# Side-chain swaps in a minibinder against an Aestuariimicrobium HIT family protein

Target, a HIT family protein from Aestuariimicrobium: MSMEGCIFCRIVKGDVPAREVFRDDTAVAFLDLSPKSPGHTLVVPTTHTENLTSEPAGLALMADAVTTVARTITDRLGASGVTAQINSGAAAGQEVFHLHVHLIPRYQPGQSPRGGPDEMLTQLLGS

Starting minibinder: RRRRRRRRRRRALRQLFRIFRHLYREFRGDLPELIRQFRIFFTYFLRYADFDLEEVGVDEFFNQSFESADDLFEAFRRKIRRLLQ

Computed backbone of the complex, before any changes:
């Protein structure tokens, strides 16, 4: 697959806009546009690799970023836990063939933050 | 708020149109893949700009039959132009 046809590569390059929570040399994290819960975030490596089993090992390259973003979700959105999920391959439901970790916040009943994606971004970025 | 959302929508659709022309050139020899990529980018930009996908008719758009990459390209161009109005 051409990297120019990859939407996540374009987000990494800045060609496609995203609500970015985190960015460094290894990874970009941005809000999922069809969130399963408030603050549902995707973490993608800056290096294009298609899935969990592809070379280079993208998960290893961005492990610190995944941990950092999960902590940010816990600390700033008040999540009681975070589900980390990777759909590797079309049979597992992968549709964009650039490795991404879903970080799905889990809240106690009645404790999920209010507001839409702009409010979630503001809280995740802090002041 | 209405002004900021309107500006975001126009900007997103202009970016999508530029990317759409690129996808067309890259994938015009593989219509199934071109359609798959168009759906991914179109859906992303619409959600990003806070469009209601049902009001836009995204599923209806992709349920129609396209005979060629040119048919898809012209249908998509027309759809984006209407959304910019």
């Amino acid at each position: 697959m051409s990297m120019e046809g990859c939407i996540f590569c374009r987000i990494v390059k800045g060609d496609v806009p995203a609500r970015e929570v985190f960015r460094d040399d290894t990874a970009v994290a941005f809000l999922d546009l069809s969130p399963k819960s408030p603050g549902h975030t995707l973490v993608v490596p800056t290096t294009h690799t298609e899935n969990l089993t592809s070379e280079p090992a993208g998960l290893a390259l961005m492990a610190d970023a995944v941990t950092t973003v999960a902590r940010t979700i816990t600390d700033r959105l008040g999540a009681s836990g975070v589900t980390a999920q990777i759909n590797s391959g079309a049979a597992a439901g992968q549709e964009v063939f650039h490795l991404h970790v879903h970080l799905i916040p889990r809240y106690q009943p009645g404790q999920s933050p209010r507001g839409g994606p702009d409010e979630m971004l503001t809280q995740l970025l802090g002041s | 708020r209405r002004r900021r959302r309107r500006r975001r929508r126009r900007r997103a659709l202009r970016q999508l149109f530029r990317i759409f022309r690129h996808l067309y050139r890259e994938f015009r020899g593989d219509l199934p893949e071109l359609i798959r990529q168009f759906r991914i980018f179109f859906t992303y930009f619409l959600r990003y700009a806070d469009f209601d996908l049902e009001e836009v008719g995204v599923d209806e758009f992709f349920n129609q039959s396209f005979e060629s990459a040119d048919d898809l390209f012209e249908a998509f161009r027309r759809k984006i132009r209407r959304l910019l109005q």

Every structure and binding outcome here came from computation rather than experiment.

## Helix 2 and the surface around target Pro17

Introduced into this binder, histidine in place of Tyr44 and methionine in place of Phe45 were predicted to be neutral for binding. Tyr44 had lain against target Ile7, Ile11, Val16 and Leu33 and hydrogen-bonded to the Pro17 backbone. Histidine kept that bond and the Ile7 and Leu33 contacts, which may have sufficed, while Met45 touched target Pro17 but lost Val16. Elsewhere, binder His22 reached target Arg10, and binder Tyr48 traded target Leu33 for a backbone hydrogen bond with Arg19. The starting design remained the template, the best design so far and the basis of the next mutant.

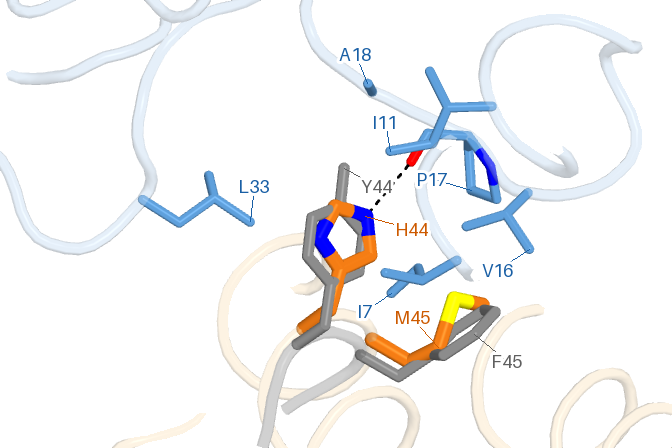
Histidine in place of Tyr44 and methionine in place of Phe45 near target Ile7, Pro17 and Leu33, with old side chains gray, new ones orange and target residues blue. Here and below, any dashes link polar atoms that lie close in one sampled model; the text goes by what most predictions agree on, which may be fewer bonds.

Glutamine in place of Arg8, arginine in place of Phe41 and tyrosine in place of Phe45 were computed to reduce affinity sharply, and no reliable complex emerged. Phe41 had covered target Gly5, Ile7 and Arg10, so arginine there may have put a positive charge against both a nonpolar patch and another arginine. No single swap could be blamed, however.

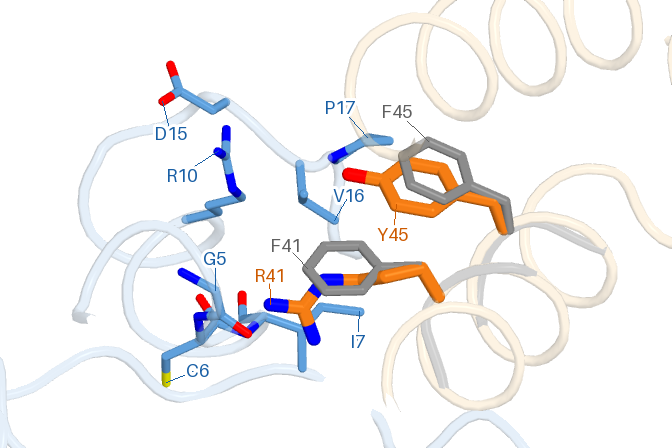
Arginine in place of Phe41 and tyrosine in place of Phe45, laid onto the template's pose near target Ile7, Arg10 and Pro17.

The model suggested that leucine in place of Glu33 and arginine in place of Tyr44 left affinity far lower than before. Again the binder could not be placed with confidence. Glu33 had only grazed target Met1, so the likelier cause was exchanging the well-packed tyrosine ring for a flexible, charged chain.

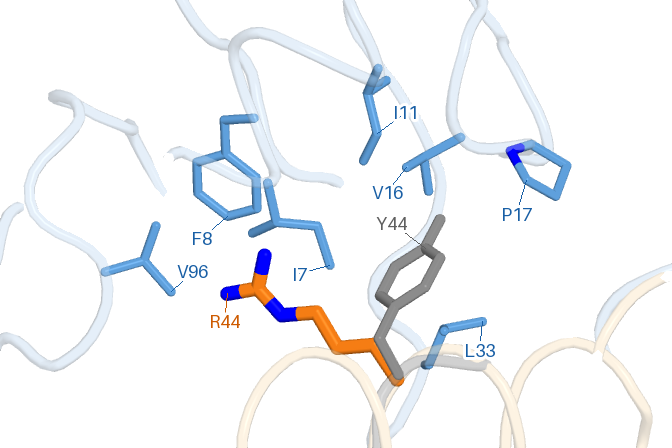
Arginine in place of Tyr44, laid onto the template's pose among target Ile7, Ile11, Val16 and Leu33.

## Helix 1 and the target's N-terminal region

The mutant with glutamate in place of His22 and tyrosine in place of Phe27 seemed, in the model, to bind more strongly than the template. His22 had only brushed target Arg10, whereas Glu22 formed a salt bridge with it, despite lying near the like charge of target Glu4. Either ring at position 27 rested on target Gly5, and binder Ile40 lost touch with target Val96. The salt bridge was a plausible source of the gain, though neither swap was tested alone. This mutant became the template.

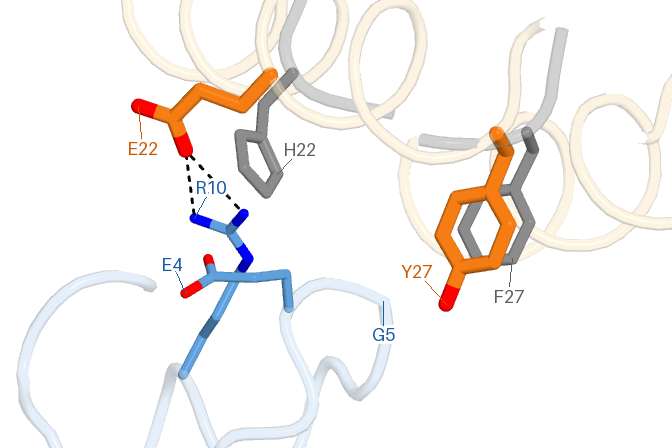
Glutamate in place of His22 and tyrosine in place of Phe27, beside target Glu4, Gly5 and Arg10.

Next came isoleucine in place of both Ala12 and Phe20, with leucine in place of Glu26. Predicted binding was enhanced. Glu26 had no lasting contact in the template, but Leu26 settled against target Ser2 and Glu4, perhaps because an uncharged chain could approach that acidic spot more easily. Positions 12 and 20 made no steady contact before or after, though they may have contributed indirectly. All three swaps entered the template.

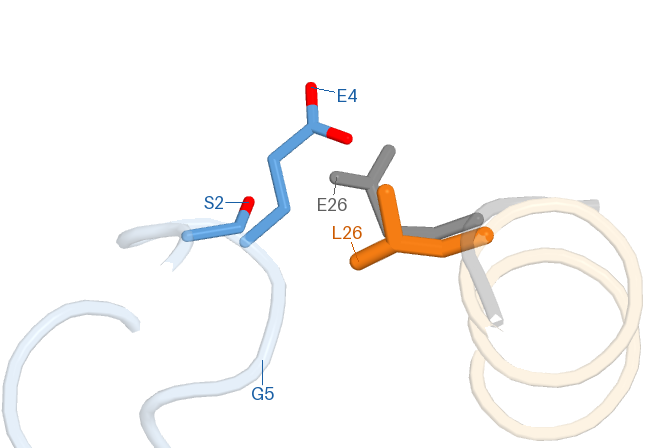
Leucine in place of Glu26, beside target Ser2, Glu4 and Gly5.

Introduced into the binder, phenylalanine in place of Arg8, arginine in place of Glu74 and methionine in place of Leu84 conserved the predicted affinity. Arg8 had sat near target Arg19, yet removing this pairing of positive charges brought no evident benefit. None of the new side chains engaged the target, and the template stood.

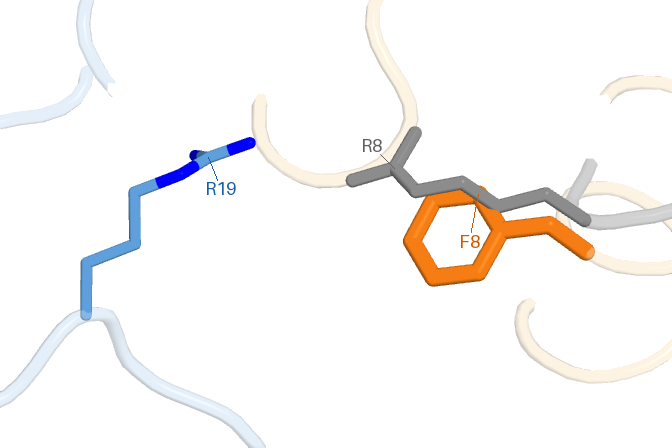
Phenylalanine in place of Arg8, near target Arg19.

Leucine in place of Arg5 and glutamine in place of Arg9 were a neutral change for modelled binding. Both positions lay early in helix 1, without a steady target partner before or after.

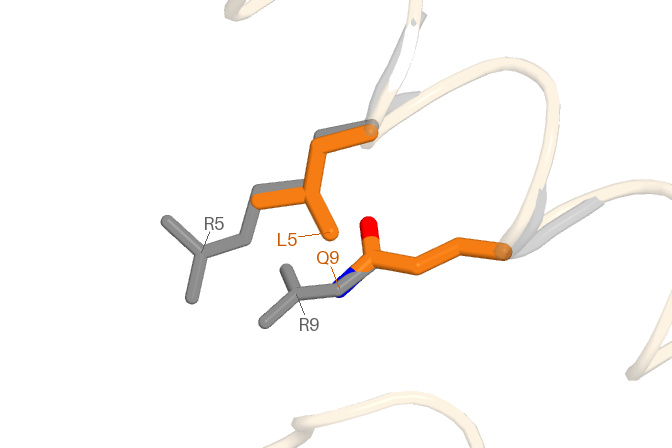
Leucine in place of Arg5 and glutamine in place of Arg9, with no target residue close enough to draw.

Aspartate in place of Ile19, threonine in place of Leu26 and aspartate in place of Arg47 were predicted to be strongly affinity-reducing. Ile19 had leaned on target Arg10, and Asp19 formed a salt bridge with it instead. Thr26 lost target Ser2 and scarcely reached Glu4, while Asp47, on helix 2, still touched target Leu33. Lost packing, or the cost of stripping water from the new carboxylates, may have outweighed the extra salt bridge.

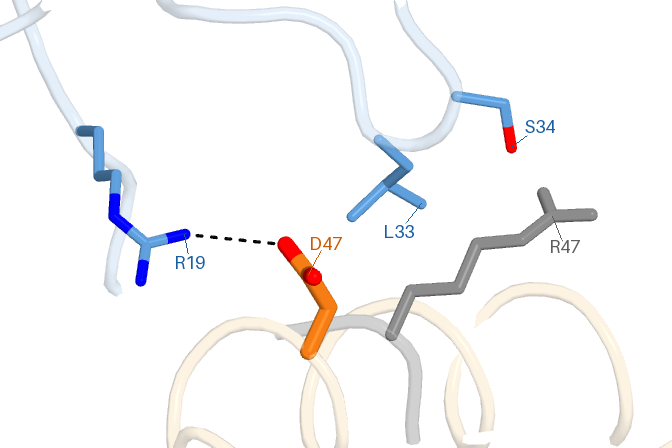
Aspartate in place of Arg47, near target Arg19, Leu33 and Ser34.

## The periphery and binder position 48

The model suggested that leucine in place of Arg5, asparagine in place of Gly29 and arginine in place of Glu67 left affinity where it was. The latter two sat in loops, and none of the three held a target contact in either form.

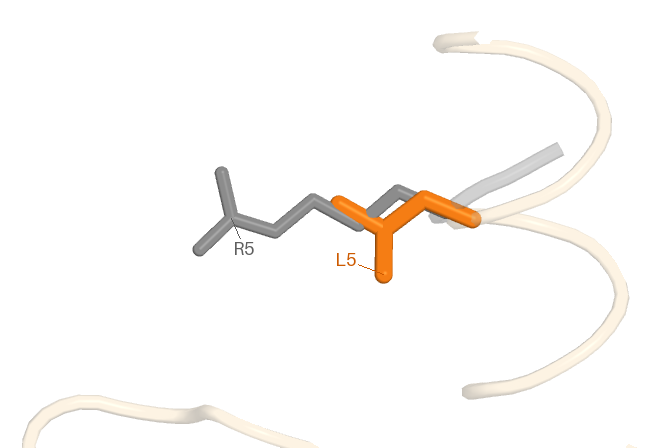
Leucine in place of Arg5, with no target residue in drawing range.

With alanine in place of Ile35 and glycine in place of Asn63, the mutant was expected to bind about as strongly as the template. Neither position, on helices 2 and 3 respectively, engaged the target. Binder Gln37 lost its packing and backbone hydrogen bond with target Gly5, which suggested that this contact was dispensable here.

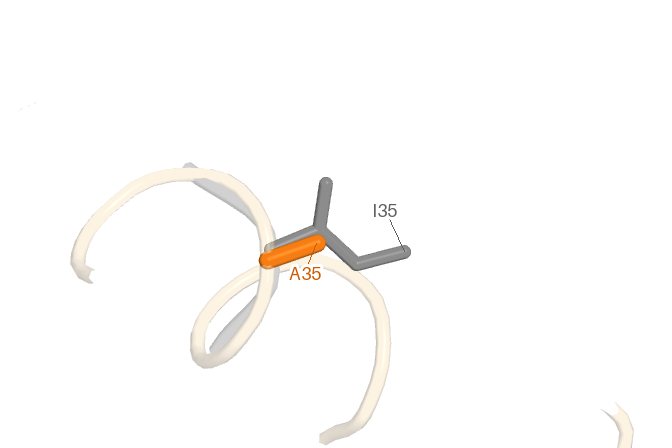
Alanine in place of Ile35, with no target residue near enough to show.

Another mutant combined leucine in place of Arg5, glutamate in place of Arg25 and arginine in place of Glu67. Computed binding was essentially unaffected. Even two charge reversals mattered little, presumably because none of these side chains, old or new, had a steady target partner.

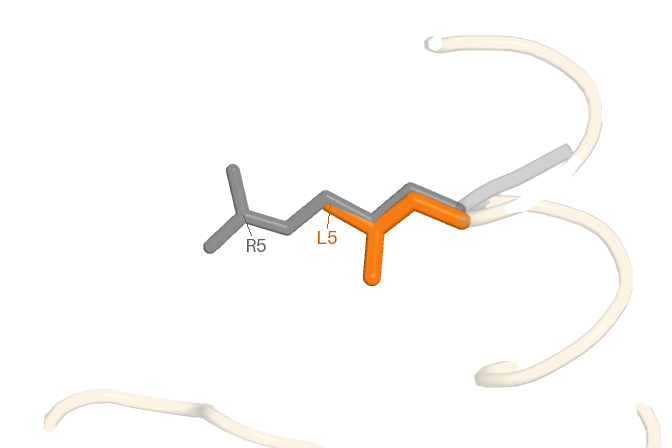
Leucine in place of Arg5, with the target too distant to draw.

Alanine in place of Arg4 and phenylalanine in place of Tyr48 gave a predicted affinity that was conserved. Position 4 stayed clear of the interface. Phe48 met target Pro17, Ala18 and Leu33 just as tyrosine had, implying that the ring did the packing and the hydroxyl was optional.

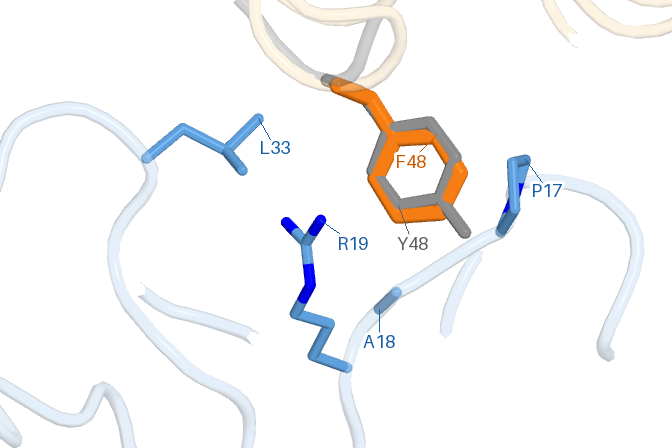
Phenylalanine in place of Tyr48, beside target Pro17, Ala18 and Leu33.

Introduced together, glutamate in place of Arg25, asparagine in place of Gly29 and glycine in place of Asn63 were neutral for predicted binding. None gained or lost a target contact, and binder Glu22 again approached target Glu4 without apparent cost. The template stayed unchanged.

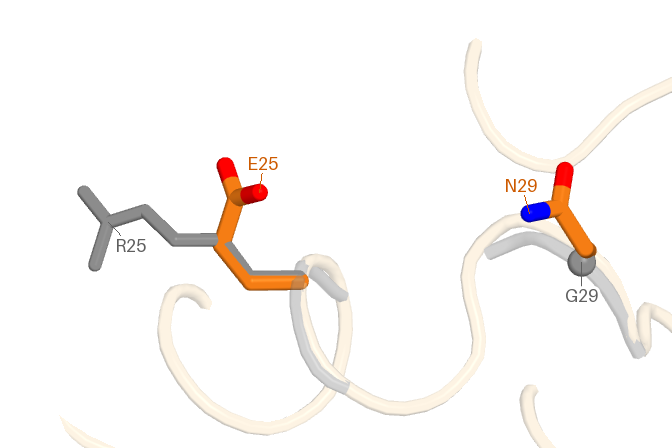
Glutamate in place of Arg25 and asparagine in place of Gly29, with no target residue close enough to appear.

## Both helices around target Ile7 and Arg10

For aspartate in place of Glu22, glycine in place of Tyr44 and serine in place of Arg47, the prediction was a large loss of affinity. No dependable binding arrangement was found. Glycine removed the ring that had spanned target Ile7, Ile11, Val16 and Leu33, and may also have loosened helix 2. Shortening the side chains that reached target Arg10 and Leu33 could have added to the damage.

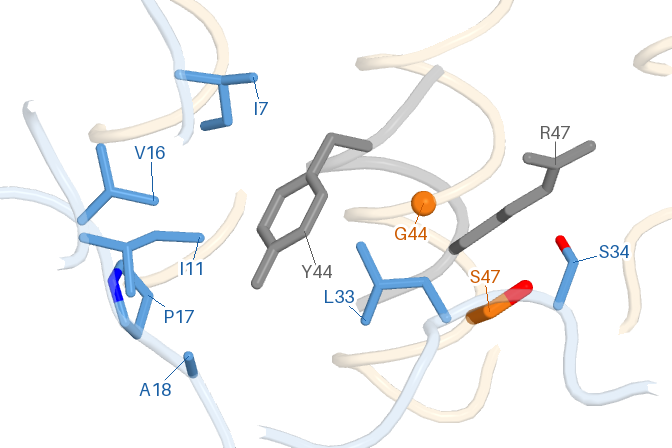
Glycine in place of Tyr44 and serine in place of Arg47, near target Ile7, Ile11, Val16 and Leu33.

The model suggested that threonine in place of Arg8 and glutamine in place of Glu22 left affinity much as before. Thr8 had no steady partner, and Gln22 replaced the salt bridge to target Arg10 with a hydrogen bond. A neutral polar contact therefore seemed sufficient, unless relief of the repulsion near target Arg19 masked a loss. Neither swap was kept.

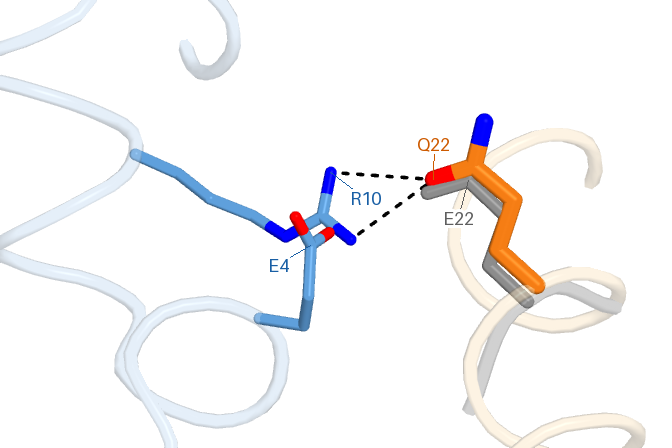
Glutamine in place of Glu22, beside target Glu4 and Arg10.

The mutant with leucine in place of Phe41, isoleucine in place of Tyr44 and valine in place of Tyr48 was predicted to bind far less strongly than the template. It could not be reliably positioned. The three rings had covered target residues including Ile7, Pro17 and Leu33. Their replacements were all nonpolar, which suggested that this surface needed size and shape as well as hydrophobicity.

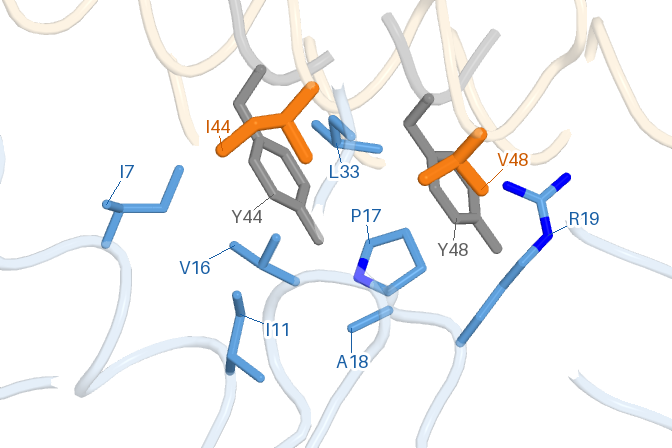
Isoleucine in place of Tyr44 and valine in place of Tyr48, near target Ile7, Pro17, Ala18 and Leu33.

Tyrosine in place of Glu22 was examined with lysine in place of Ile40. Modelled binding was greatly diminished. Tyr22 lay against target Glu4 and Arg10 without the salt bridge, while Lys40 kept the contact with target Ile7 and added a hydrogen bond to the Gly5 backbone. Binder Tyr27 lost its packing on target Gly5, and binder Arg36 and Gln37 lost their hydrogen bonds to the target backbone at Glu95 and Gly5, respectively. The new bulk and charge may have unsettled these neighbors.

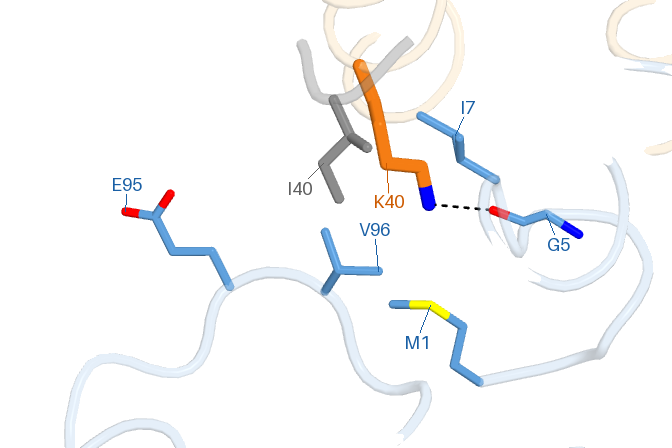
Lysine in place of Ile40, near target Gly5, Ile7, Glu95 and Val96.

## The whole interface

The best design carried Ile12, Ile20, Glu22, Leu26 and Tyr27. Its interface was modelled with confidence, and it was predicted to bind far better than the starting minibinder.

Final sequence: RRRRRRRRRRRILRQLFRIIRELYRLYRGDLPELIRQFRIFFTYFLRYADFDLEEVGVDEFFNQSFESADDLFEAFRRKIRRLLQ

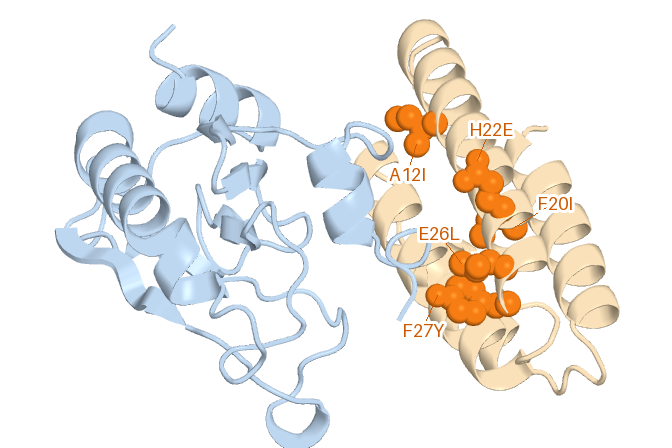
The whole final complex, with the target pale blue, the binder pale orange and side chains that differ from the start as orange spheres.

The predictions favored an aromatic face on binder helix 2, with Phe41, Tyr44 and Tyr48 over target Ile7, Ile11, Val16, Pro17 and Leu33. Binder Ile40, Phe45 and Arg47 flanked them, and binder Arg36 reached target Glu95 and Phe97. Histidine at 44, methionine at 45 and phenylalanine at 48 were tolerated. On helix 1, the favored set was Ile19 and either glutamate or glutamine at 22 against target Arg10, Leu26 against target Ser2 and Glu4, and a ring at 27 over target Gly5.

The predictions argued against combinations that removed the ring at 41 or 44, or put charge at 19 or 40, even when a new polar contact formed. Swaps confined to positions away from the interface made little predicted difference.